# An antibody Fv against the copper chaperone CopZ

The binder covers a surface of CopZ, a copper chaperone from Clostridia, formed by helices and the loops beside them. It is largely polar, with histidines and asparagines at the center and acidic side chains around the rim. Every structure and every effect on binding described here is a computer prediction, not a measurement.

Target sequence: MEKKLLIEGMSCNHCVNHVRTALTEDIKGVEVREVSLDGKYAIVNMDDSVKEEELKALIEDLGFQLIAIQ

Starting design: VH: QVQLQQSGAELVRPGTSVKISCKASGYKFAYHHIGWVKQRPGHGLEWIGDIYPLKGSTNYNEKFKGKATLTADTSSSTAYMQLSSLTSEDSAVYFCATEAFGNTYWGQGTTLTVSS VL: DIQMTQSSSSFSVSLGDRTTITCKASEDIRSTVAWFQQKPGNAPRLLISGASTLATGVPSRFSGSGSGKDYTLSITSLQTEDVATYYCQQQRGDVYTFGGGTKLEIK

Structure prediction before any mutation:
Amino acid sequence: MEKKLLIEGMSCNHCVNHVRTALTEDIKGVEVREVSLDGKYAIVNMDDSVKEEELKALIEDLGFQLIAIQ
Amino acid sequence: QVQLQQSGAELVRPGTSVKISCKASGYKFAYHHIGWVKQRPGHGLEWIGDIYPLKGSTNYNEKFKGKATLTADTSSSTAYMQLSSLTSEDSAVYFCATEAFGNTYWGQGTTLTVSS
Amino acid sequence: DIQMTQSSSSFSVSLGDRTTITCKASEDIRSTVAWFQQKPGNAPRLLISGASTLATGVPSRFSGSGSGKDYTLSITSLQTEDVATYYCQQQRGDVYTFGGGTKLEIK
Repeated sequence: MEKKLLIEGMSCNHCVNHVRTALTEDIKGVEVREVSLDGKYAIVNMDDSVKEEELKALIEDLGFQLIAIQ
Repeated sequence: QVQLQQSGAELVRPGTSVKISCKASGYKFAYHHIGWVKQRPGHGLEWIGDIYPLKGSTNYNEKFKGKATLTADTSSSTAYMQLSSLTSEDSAVYFCATEAFGNTYWGQGTTLTVSS
Repeated sequence: DIQMTQSSSSFSVSLGDRTTITCKASEDIRSTVAWFQQKPGNAPRLLISGASTLATGVPSRFSGSGSGKDYTLSITSLQTEDVATYYCQQQRGDVYTFGGGTKLEIK
């Protein structure tokens, strides 16, 4: 259930909080473990009910790009 | 469409305080930092500080600690900057700004004139 | 706070020329830099984020590059509408900071 979200476009210190907040508040079944500016990723625990297209849409709505889910 | 609408120009006396507003629309206000920027005539841009509306947490440029106080009201999607103990050095245009949708959006600016 | 230095306060350039504006950070900012354009009487406009990412609606004659402490904004085929002041901004620290600005003028 732990997933690593590879994210491009997080080019600011505030971007970390924007990603963390959106993942925490806007998607049911996602728990944020870490968001790394330098590593260009977020680590989450997510339920089987969470759709990858929903994650992608959320990240892109912030102005970033979801490259992969590992 | 993201819009930041600032309150109008202010003409005030030294030693007073002023509160400038920045009303946001077109994005999730609570989820994005609002930054404040000072620009004196003939000078560059100075970052004053920012606020994260969801948490109310702030970061201040050391130069502006004790001068500026940042607040936000999520129910009205409005950020505020109060400037205290005004002097002629505070006469400037002040902007609010936010990052959303891969861009930076700016208010139109608020001109503050501090004169005796 | 991280300091940003733009060594040139102004340039005089000819229409159609290529020009570059440089910005130096006081420490490694790992490409967390933005470039803004500002014309008199207007708010700034984002041109580049993350050192090299062109913002939506910005002409491709603008580009950004650099790493570590040293960053560059390039304008190819300069046009009259590009006469403005350009600022870099580091977005690495808790407190953001701007460079002093570089004004482009037409010869």

Numbering is sequential along each chain rather than by an antibody scheme. Binder residues are marked heavy or light, and all others belong to the target. Each variant is compared with the template, the best design at that point.

## Around target H14

The first change is light Y96→E, in CDR-L3. The tyrosine rests against target H14 and hydrogen-bonds to its side chain and backbone. The modelled interface deteriorates. Glutamate still touches H14 but forms no hydrogen bond to it, and packing is lost elsewhere, including heavy Y52 on N17. A polar tip alone apparently cannot replace the tyrosine's ring and hydroxyl.

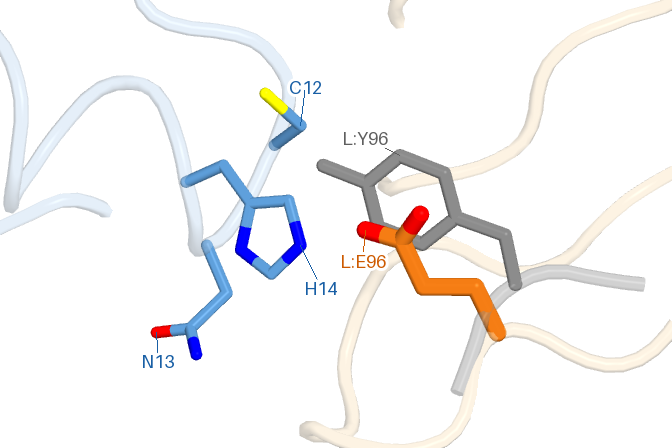
Light Y96→E beside target C12, N13 and H14, with the old side chain gray, the new one orange and target residues blue. The close-ups each come from a single predicted structure, whose polar contacts are dashed; only those that persist from model to model count as bonds in the text.

Heavy H33→L replaces a CDR-H1 histidine that lies against H14 and hydrogen-bonds through its backbone to H18. Here too the modelled interface deteriorates. Leucine preserves these contacts, but heavy D50 loses hold of H14 and heavy Y52 stops packing on N17. A branched aliphatic group may fit this polar cluster less well than a flat ring.

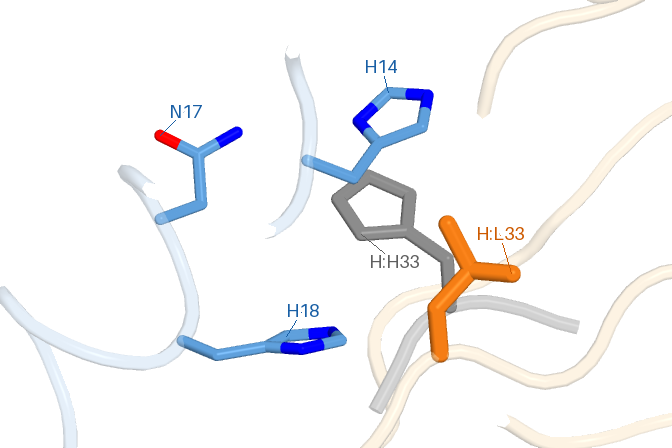
Heavy H33→L with target H14, N17 and H18.

## The light chain, from S11 to H14

Light T32, in CDR-L1, sits against target S11. With light T32→L, the modelled interface deteriorates. Leucine keeps S11 and also reaches L37, so the contacts do not explain the setback.

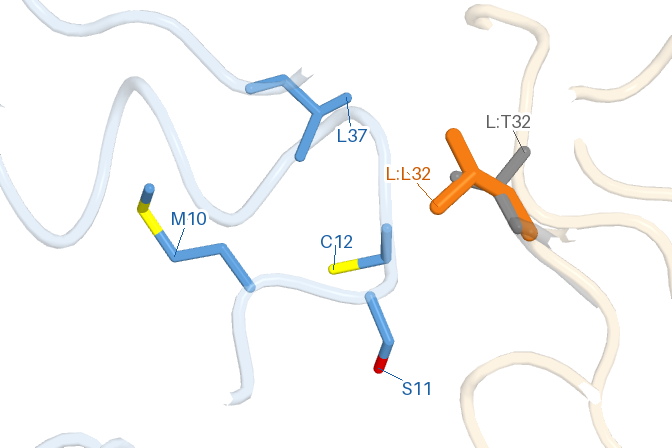
Light T32→L with target M10, S11, C12 and L37.

Light Y96→I puts a β-branched side chain in place of the tyrosine that packs and hydrogen-bonds at H14. The modelled interface deteriorates sharply, and no reliable binding arrangement emerges. There are no new contacts to interpret, but isoleucine has neither the ring nor the hydroxyl that this site seems to need.

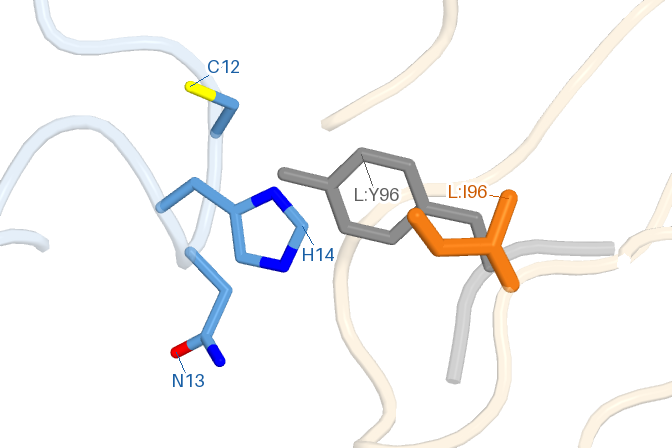
Light Y96→I, overlaid on the template's pose, with target C12, N13 and H14.

Light T32→Y tries an aromatic residue where threonine touches S11. The modelled interface holds about level, and the template stays. Tyrosine contacts S11 and L37, as leucine does, and adds a hydrogen bond to D38. That bond may offset a cost of extra bulk.

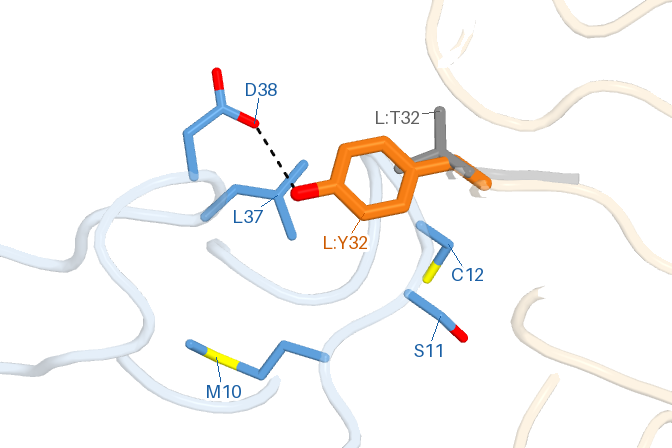
Light T32→Y with target M10, S11, C12, L37 and D38.

## CDR-H1 along the central helix

Heavy Y31→H alters a residue that lies across T21, E25 and D26 and hydrogen-bonds to D26. The modelled interface improves greatly, and this variant becomes the template. Histidine keeps T21 and E25 but leaves D26. Heavy H33 gains a hydrogen bond to N17, while light D94 loses its bond to N13. The smaller ring may let the loop settle better against the helix, and any positive charge it carries would suit the acidic surroundings.

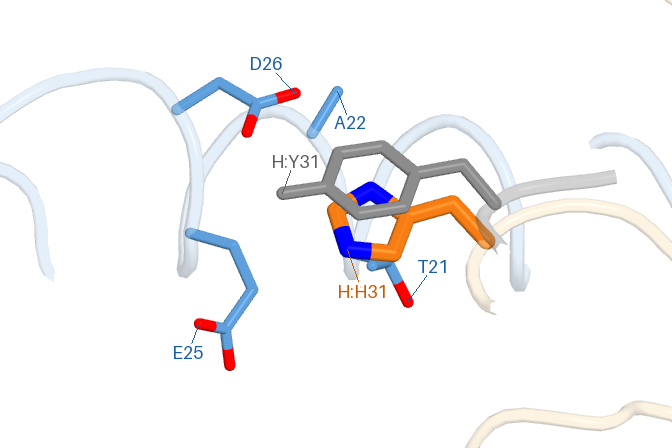
Heavy Y31→H with target T21, A22, E25 and D26.

Heavy H33 now packs on H14 and H18 and hydrogen-bonds to H14 and N17, besides its backbone bond to H18. Under heavy H33→T, the modelled interface deteriorates severely. Threonine retains only the H14 packing and the backbone bond. Hydrogen bonds from light Y96 to H14 and heavy G102 to L62 also disappear. The side chain is probably too short to span this stretch of helix.

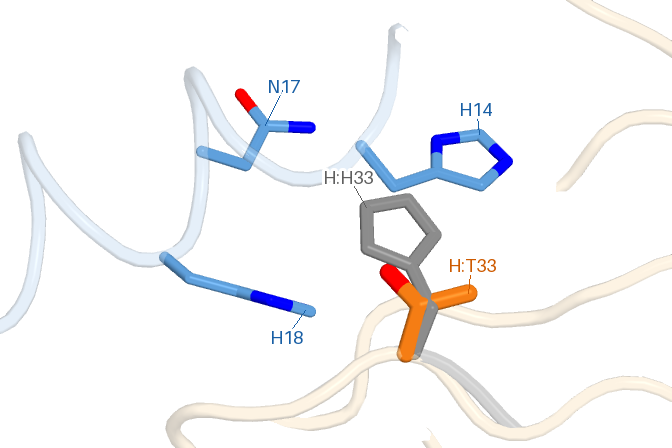
Heavy H33→T with target H14, N17 and H18.

Heavy H33→Y swaps that same histidine, in contact with H14, N17 and H18, for a larger ring. The modelled interface improves, and the change joins heavy H31 in the template. Tyrosine packs against each of these residues and keeps the hydrogen bonds to N17 and H18, though not to H14. Taken with leucine and threonine, this suggests a preference for a broad aromatic face with a polar edge.

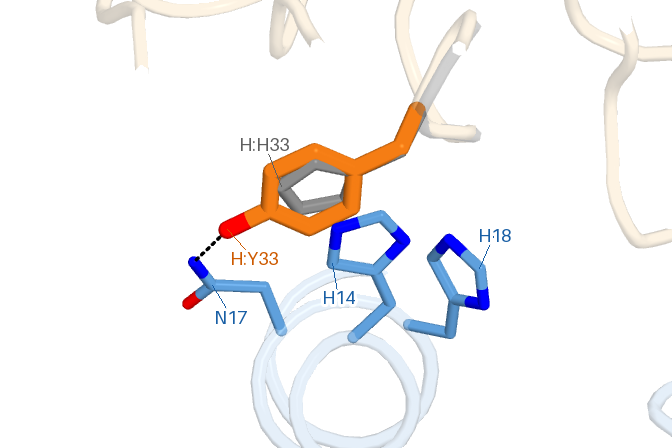
Heavy H33→Y with target H14, N17 and H18.

## Hydrogen bonds at N13 and H14

Heavy D50, in CDR-H2, touches H14 and hydrogen-bonds to it. The modelled interface deteriorates with heavy D50→F. Phenylalanine maintains contact but cannot make the bond, and framework residue heavy W47 no longer packs on H14. New light-chain bonds to N13 do not compensate. The histidine likely benefits from a compact acidic partner.

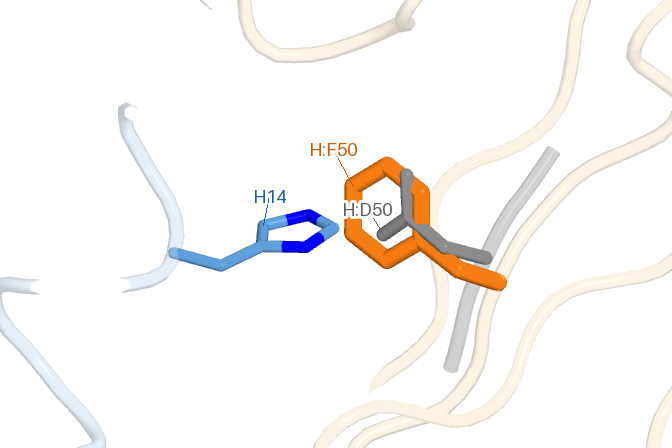
Heavy D50→F with target H14.

Light Q91→Y changes a CDR-L3 residue that rests on C12 and makes a backbone-to-backbone hydrogen bond with N13. The modelled interface deteriorates so far that the binder cannot be placed with confidence. The ring may be too bulky where the backbones approach, although there is no dependable structure to check this against.

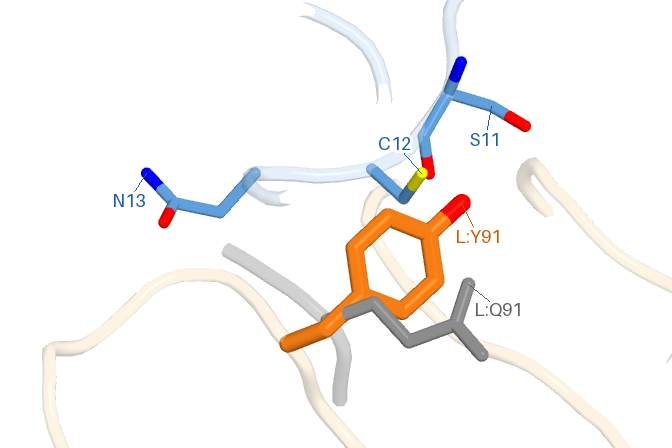
Light Q91→Y, overlaid on the template's pose, with target S11, C12 and N13.

## The acidic rim and the center

Heavy K28→L replaces a CDR-H1 lysine that lies against D26 and forms a salt bridge with it. A steep deterioration of the modelled interface follows. Leucine only grazes D26, and the contacts of heavy W47 with H14, heavy Y52 with N17 and heavy G102 with L62 are lost. The charge pair may anchor the heavy chain's position across the site.

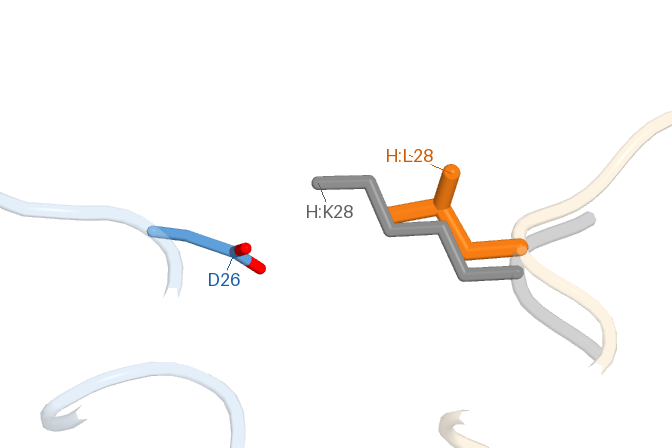
Heavy K28→L with target D26.

In CDR-H3, heavy F101 leans on D61. Heavy F101→P makes the modelled interface deteriorate. Proline touches D61 and L62, but the backbone bonds from heavy G102 to L62 and light G50 to S11 vanish, despite gains at T21 and H14. Its constrained backbone plausibly reshapes the loop.

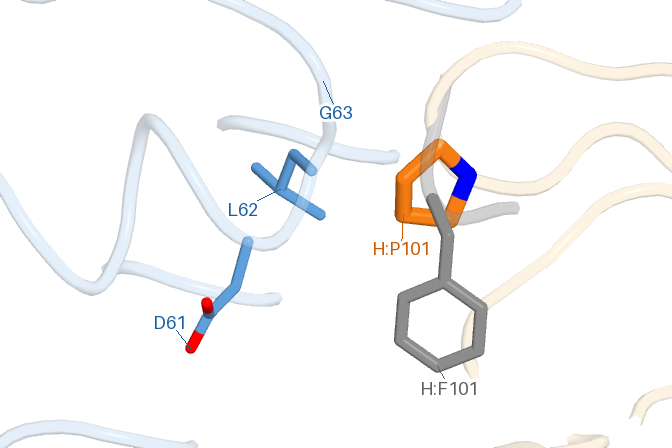
Heavy F101→P with target D61, L62 and G63.

Light Y96→M offers a flexible side chain in place of the tyrosine hydrogen-bonded to H14. The modelled interface deteriorates markedly. Methionine packs on N13 and H14 without hydrogen-bonding to either, while heavy Y33 loses its packing on N17 and heavy W47 on H14. As with glutamate and isoleucine, the missing ring and hydroxyl are the likely cause.

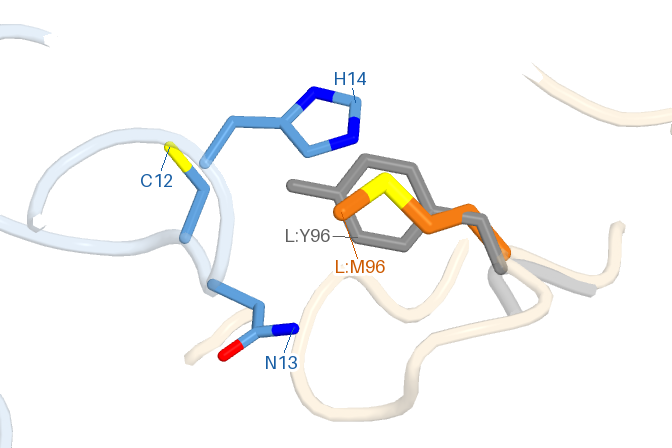
Light Y96→M with target C12, N13 and H14.

## Around target L62

Heavy G102→F adds a side chain where the CDR-H3 backbone hydrogen-bonds to the backbone of L62. The modelled interface deteriorates strongly. Phenylalanine touches G63, but the bond is gone. Glycine's small size and flexibility probably permit the close approach.

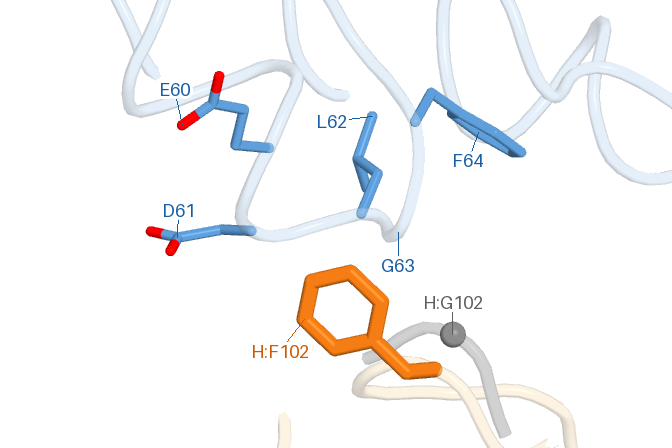
Heavy G102→F with target E60, D61, L62, G63 and F64.

Heavy H32→N changes a CDR-H1 residue that just brushes H18 and L62. The modelled interface deteriorates. Asparagine only skims H18, and light Y96 gains contact with N13. These small shifts leave the result unexplained, though the histidine may support the loop's shape.

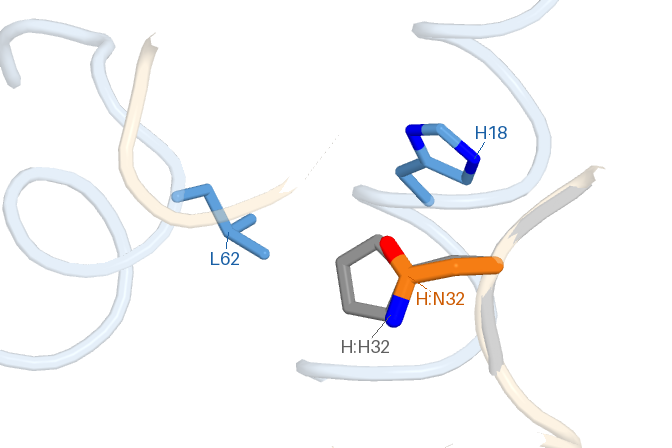
Heavy H32→N with target H18 and L62.

## The whole interface

The best design carries heavy Y31→H and heavy H33→Y. Its modelled interface is confidently predicted and greatly improved over the start.

Final design: VH: QVQLQQSGAELVRPGTSVKISCKASGYKFAHHYIGWVKQRPGHGLEWIGDIYPLKGSTNYNEKFKGKATLTADTSSSTAYMQLSSLTSEDSAVYFCATEAFGNTYWGQGTTLTVSS VL: DIQMTQSSSSFSVSLGDRTTITCKASEDIRSTVAWFQQKPGNAPRLLISGASTLATGVPSRFSGSGSGKDYTLSITSLQTEDVATYYCQQQRGDVYTFGGGTKLEIK

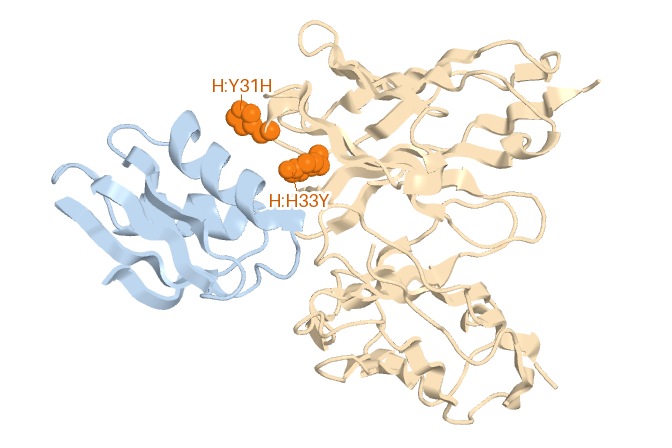
The final complex, with the target pale blue, the binder pale orange and the side chains that differ from the start as orange spheres.

The predictions favor surrounding target H14 with aromatic and hydrogen-bonding groups: tyrosine at light 96, aspartate at heavy 50, and tyrosine at heavy 33, which also covers N17 and H18. Against T21 and E25, they prefer histidine to tyrosine at heavy 31. At the rim, they favor a positive charge at heavy 28 facing D26. Light R30 and light R92 pair similarly with D38, and heavy Y52 hydrogen-bonds to N17 and T21, though these positions remain untested.

The predictions also favor keeping heavy G102 and light Q91, where backbone meets backbone, along with heavy F101 and heavy H32. Light 32 tolerates tyrosine without gain and fares worse with leucine. The changes to avoid are those that strip rings or polar partners from around H14, remove the charge opposite D26, or add bulk or rigidity where the backbones pair.